User: What chemical problem does this site on the Eubacteriales DNA starvation/stationary phase protection protein pose for an antibody Fv?

Target: MNLINKLNIFLADQQIFYVKLHNLHWYLAGSSFFTLHAKFEELYNQTATVADDVAERILALGGKPIGSVKKALEVSGVRELDDTKIAGQEAVNVLLADVKAFNEASKEIRGLAGEAGDGVTEDQFNGYVGAYEKLIWMLEAYLEK

Starting Fv: VH: QVQLVQSGAELKKPGSSVKVSCKASGYTFTDYPMNWVKQAPGQGLEWIGRIDPKNGETHYNQDFKDKATLTVDKSTNTAYMELSSLRSEDTAVYYCARRGPGGEYDWGQGTLVTVSS VL: DIQMTQSPSTLSASVGDRVTITCKASENGDIVVSWYQQKPGKAPKLLIYGDDILATGVPSRFSGSGSGTDFTLTISSLQPDDFATYYCGQRDSNSWTFGQGTKVEVK

Structure prediction before any mutation:
Amino acid sequence: MNLINKLNIFLADQQIFYVKLHNLHWYLAGSSFFTLHAKFEELYNQTATVADDVAERILALGGKPIGSVKKALEVSGVRELDDTKIAGQEAVNVLLADVKAFNEASKEIRGLAGEAGDGVTEDQFNGYVGAYEKLIWMLEAYLEK
Amino acid sequence: QVQLVQSGAELKKPGSSVKVSCKASGYTFTDYPMNWVKQAPGQGLEWIGRIDPKNGETHYNQDFKDKATLTVDKSTNTAYMELSSLRSEDTAVYYCARRGPGGEYDWGQGTLVTVSS
Amino acid sequence: DIQMTQSPSTLSASVGDRVTITCKASENGDIVVSWYQQKPGKAPKLLIYGDDILATGVPSRFSGSGSGTDFTLTISSLQPDDFATYYCGQRDSNSWTFGQGTKVEVK
């Protein structure tokens, strides 16, 4: 399994997740509205940056980044949401599942990059692992009774 | 691990109907659409339609809209395809197929439906 | 709707040969192709999705390429297990269409 294919799957995931975070941002309802509405916006802005950084890393490695919505959707494991209202607890559970998947993908890419001697990709994804683990802790803290 | 287990082979007379089942396991049934595909003897693959298990919404190939009816039972994680007014050209292997994460598809083992006078 | 046309319909080859199968879409558009292998009496098995991404557990001798309306499945060195029928497929919002299949047989 090669590094560029894994980077492209991760890129596709970020592209779909960007749209999903907008859905969560718009359809959120309930007592956590102001806090989660702002958090989802923060996250989709960060996701746009991650997508761009990963796409440009693919280019720097001589690969071809996924740049169409149809191809991103066909490649991504991120599941889109319906255009219907969602309560804060459910929204955070949905988000947590995706971020856990991104953390596992980041660890895998970090390992593949290390084996290939690609210290730049390895360092980039090590940073993502740190960021995702922090986010997972925060989301789990939100879900605690 | 995803598994799609289909009901057994059926021998039917013209004019009757048949209901083929597809029991899903190894994933959250309501998260992914279930597709049905026909393969007549010696022929290629032909999409029949799909059903969203979450809400029962269906989309059919125009050629099958008056032939096939797709349903689900969420309590048993089972998708169904009913074929009506059977004719000899309905003789085929019928597959269920679930689109998985990352664009992957998992297929059932197939159900042979034979329509003979 | 978009139609997918495969060529050749049948291909005779020997172990070790490089095999190339093509799939052409009837319309230019945002086409994304998957490739499937099917052996007699078995369900189709996914080989390639997203035009060129190898499915889990598929040997690296399989590869996909192409864009626009023209797509190719390549087997770099044919193995005995690779004699089978191959289908391309693509999905849009309201349909899932397959090529008519390419049978790869022993020369």

Reply: It mixes opposite charges with small hydrophobic patches. The target's helices present K70, K71 and E74 alongside I9 and V75, while a loop carries R79, so a binder must accommodate both charges at close quarters. Every structure here, and every rise, fall or tie, is a computed estimate, not a measurement.

Numbering is sequential along each chain. Binder residues are marked VH or VL; the rest are the target's. Each design edits the template, the best so far.

User: VH T30 in CDR-H1 only grazes R79. What does T30W do?

Reply: Computed binding is essentially unchanged, so the template stays. The tryptophan finds no lasting contact, which suggests this position lies outside the working interface.

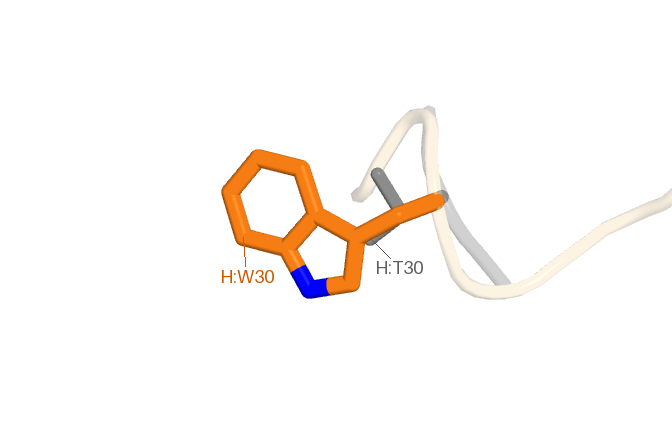
VH T30W, with no target residue near enough to draw; close-ups show old side chains in gray, new ones in orange and target residues in blue. Only one of the repeated predictions is pictured each time, with dashes for its possible hydrogen bonds; a bond that most other predictions lack is treated as absent in the text.

User: VL Y49, a framework residue, rests against V75. How does Y49F fare?

Reply: It scores level with the template and is not kept. Phenylalanine touches I9 as well as V75, and VH R99 gains a hydrogen bond to the S76 backbone. The ring probably matters more than its hydroxyl.

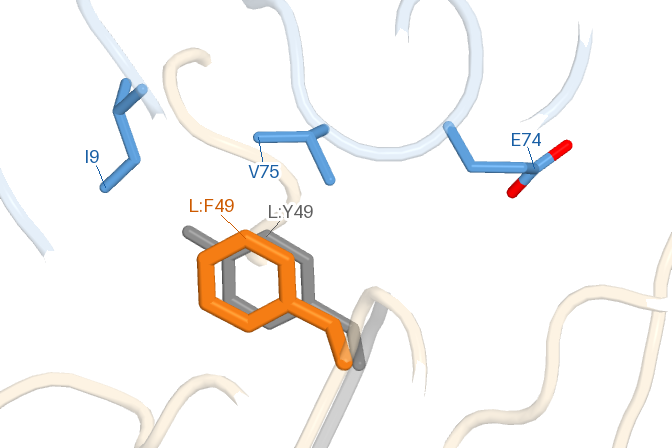
VL Y49F with target I9, E74 and V75.

User: VH E104 in CDR-H3 has no stable target contact. What about E104R?

Reply: This design is more likely to bind, by the model, and becomes the template. The arginine only brushes V75, S76 and G77, while nearby backbone hydrogen bonds are rearranged. Direct contacts explain little; replacing a negative charge in the loop that faces E74 may be what helps.

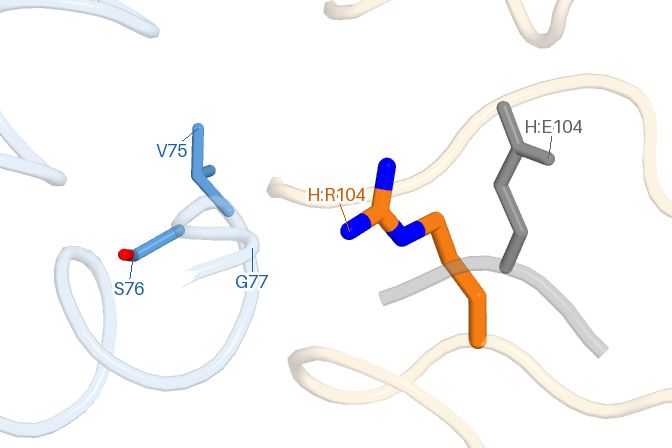
VH E104R with target V75, S76 and G77.

User: VL R91 in CDR-L3 forms a salt bridge with E74 and a backbone hydrogen bond to K70. And R91H?

Reply: Computed binding goes down, so arginine stays. Histidine hardly reaches E74, and VL Q90 loses its hydrogen bond to K70, though VL D52 gains a salt bridge with K71. A shorter, mostly neutral side chain seems a poor partner for the glutamate.

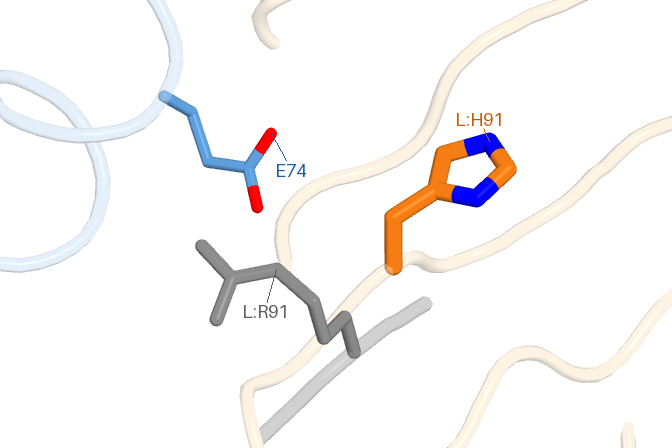
VL R91H with target E74.

User: VH Y32 in CDR-H1 makes glancing contact with R79. What happens with Y32D?

Reply: It outperforms the template in silico and is carried forward. The aspartate forms a salt bridge with R79, the likely source of the gain. VH P101 also settles against R79 and VH R104 hydrogen-bonds to the G77 backbone, while VH G103 lets go of E74.

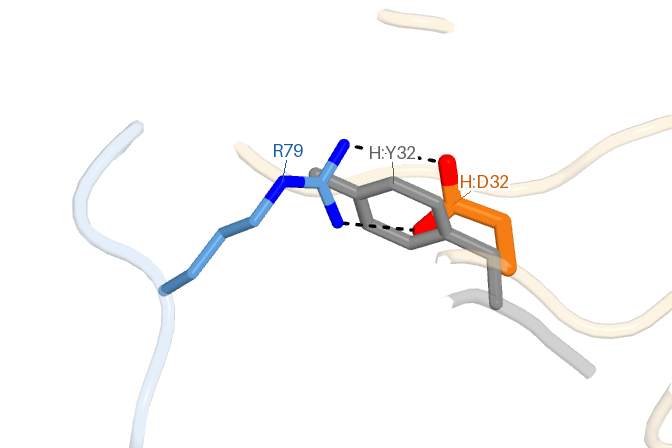
VH Y32D with target R79.

User: VL V32 in CDR-L1 lies against K70, K71 and E74. How does V32A compare?

Reply: It scores below the template and is dropped. Alanine keeps only the E74 contact, and VH K54 loses a salt bridge with D82. Lysines have long hydrocarbon stems, which a lone methyl group is probably too small to cover.

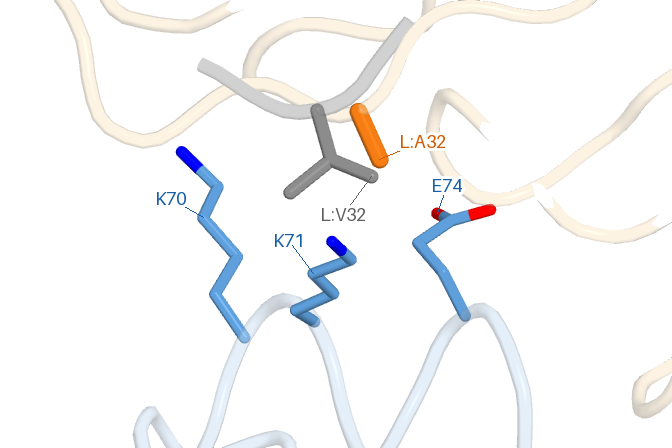
VL V32A with target K70, K71 and E74.

User: And V32L, at that same VL valine?

Reply: Computed binding goes up, making this the new template. Leucine touches the same three residues, and VL L54 gains a backbone hydrogen bond to N5, although VL D51 loses its salt bridge with K71. Taken with alanine, this suggests that a larger hydrophobic side chain fills the space better.

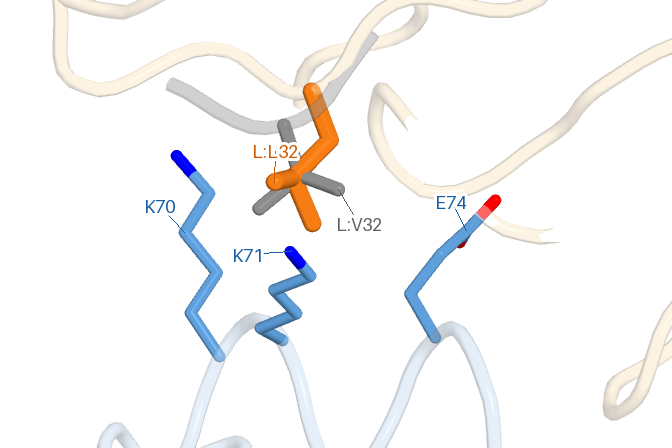
VL V32L with target K70, K71 and E74.

User: VH P101 in CDR-H3 leans on R79. What does P101I bring?

Reply: The model sees no real difference, and proline remains. Isoleucine spreads over G77, V78 and R79, so a wider footprint does not necessarily improve the prediction.

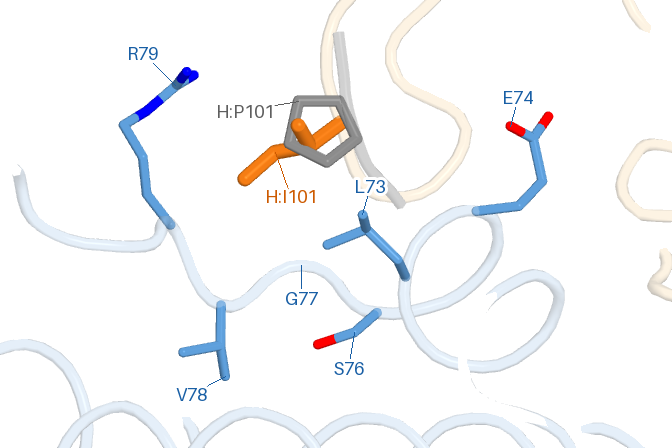
VH P101I with target L73, E74 and S76 through R79.

User: VL G50 in CDR-L2 hydrogen-bonds to K71 through its backbone. What about G50H?

Reply: The design is far less likely to bind, by the model, and is discarded. No reliable bound structure emerges, so its contacts cannot be read. There may be no room for a ring, or the loop may need glycine's backbone freedom.

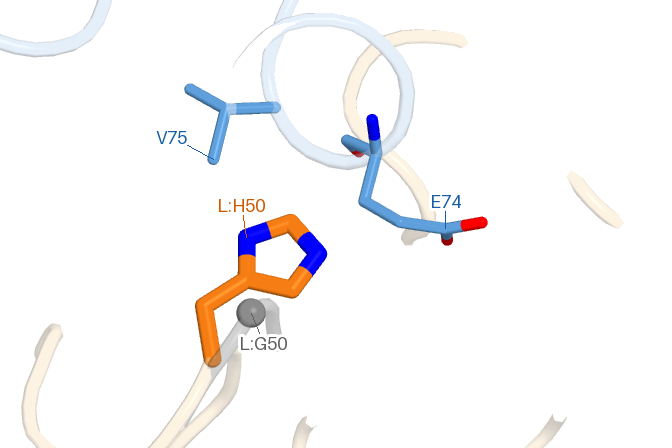
VL G50H with target E74 and V75.

User: VH R98 in CDR-H3 sits close to the similarly charged R79. How does R98W do?

Reply: It ties with the template in silico and is not adopted. Tryptophan removes the like-charge pairing but makes no consistent contact. Perhaps the repulsion costs little, with VH D31 and D32 also beside R79.

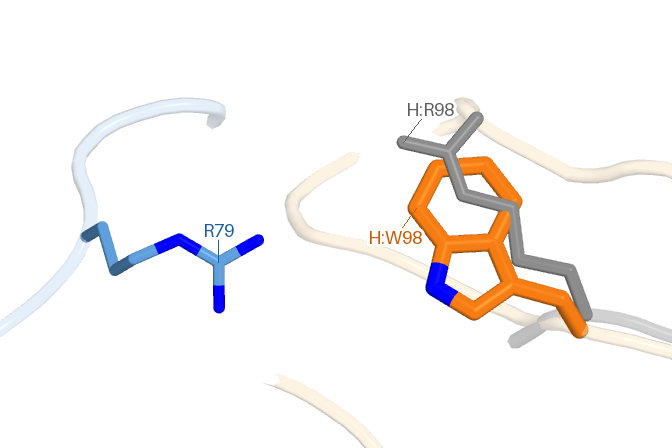
VH R98W with target R79.

User: VL I53 in CDR-L2 nestles against I9 and V75. What is the result of I53L?

Reply: Computed binding goes down sharply, so isoleucine stays. Leucine keeps V75 but trades I9 for the polar N5. Since the two side chains are isomers, shape is the likely cause: branching next to the backbone may suit this hydrophobic patch.

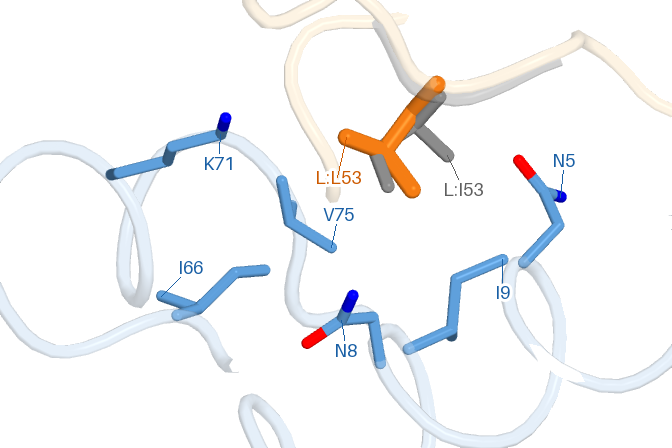
VL I53L with target N5, N8, I9, I66, K71 and V75.

User: Its neighbor VL D52 has a salt bridge with K71. And D52P?

Reply: That design underperforms in silico and is set aside. Proline just skims N5, and VL D30 regains contact with K70. The lost charge pair probably explains the drop, though proline could also distort the loop.

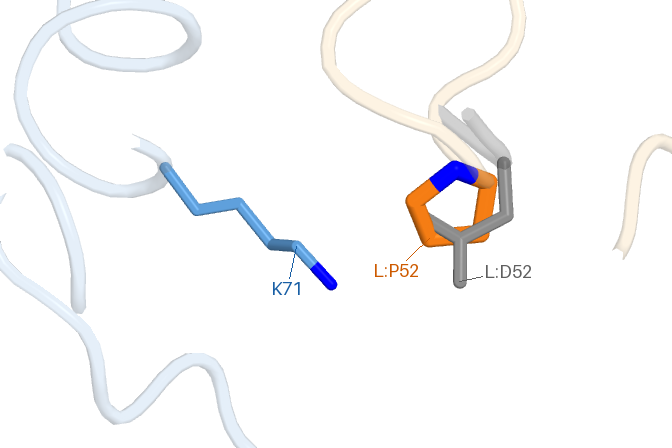
VL D52P with target K71.

User: VH D32 is paired with R79. What does reverting it, D32Y, do in this template?

Reply: It scores far below the template, so aspartate is retained. Tyrosine holds no steady contact, and VH P101 also comes away from R79. Both directions of this swap point to the value of a negative charge here.

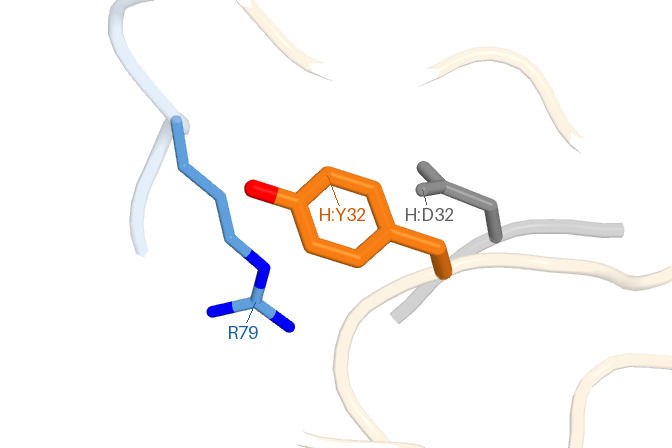
VH D32Y with target R79.

User: VL L54 in CDR-L2 makes a backbone hydrogen bond to N5. How about L54F?

Reply: Computed binding holds steady, and the template is unchanged. Phenylalanine keeps that bond and adds side-chain contact with N5, which seems to offer a hydrophobic ring little.

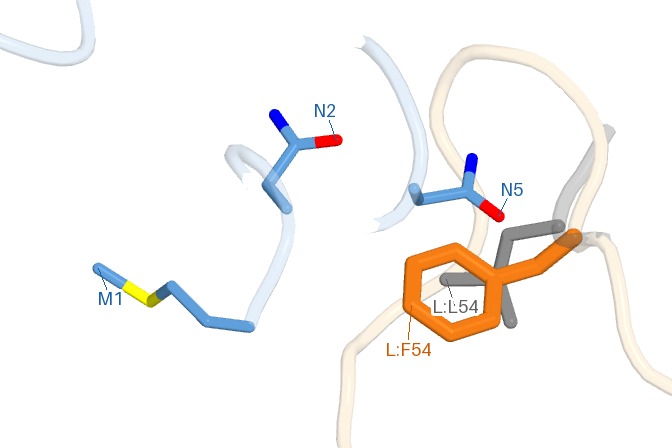
VL L54F with target M1, N2 and N5.

User: Which design is best overall?

Reply: The one carrying VH Y32D, VH E104R and VL V32L. It far outperforms the starting Fv in silico, and its interface is predicted with confidence.

Final Fv: VH: QVQLVQSGAELKKPGSSVKVSCKASGYTFTDDPMNWVKQAPGQGLEWIGRIDPKNGETHYNQDFKDKATLTVDKSTNTAYMELSSLRSEDTAVYYCARRGPGGRYDWGQGTLVTVSS VL: DIQMTQSPSTLSASVGDRVTITCKASENGDILVSWYQQKPGKAPKLLIYGDDILATGVPSRFSGSGSGTDFTLTISSLQPDDFATYYCGQRDSNSWTFGQGTKVEVK

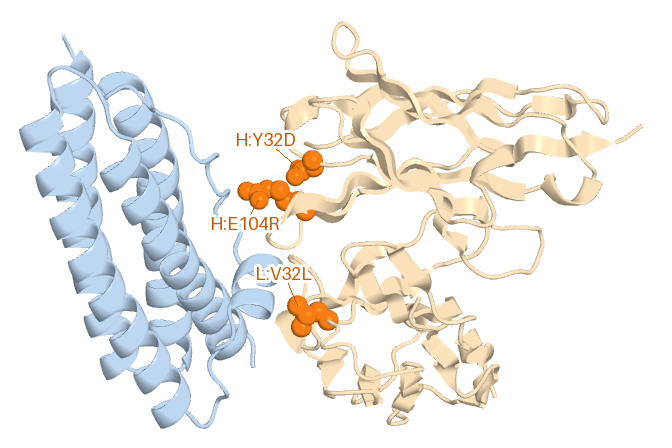
The final complex, target in pale blue and binder in pale orange, with side chains that differ from the start as orange spheres.

User: So what does this target want from a binder?

Reply: The predictions favor charges matched locally: aspartate at VH 32, joining VH D31 against R79; aspartate at VL 52 for K71; and arginine at VL 91, joining VH R99 against E74. At VH 104, by the target's loop, they prefer arginine to glutamate.

They also favor closely fitted hydrophobic side chains: leucine at VL 32 across K70, K71 and E74, and isoleucine at VL 53 on I9 and V75, with either tyrosine or phenylalanine at VL 49.

By the model, avoid breaking the salt bridges at VH 32, VL 52 and VL 91, shrinking VL 32, changing the branching at VL 53 or putting bulk in place of VL G50. The large hydrophobic replacements at VH 30, 98 and 101 and VL 54 bring no predicted gain.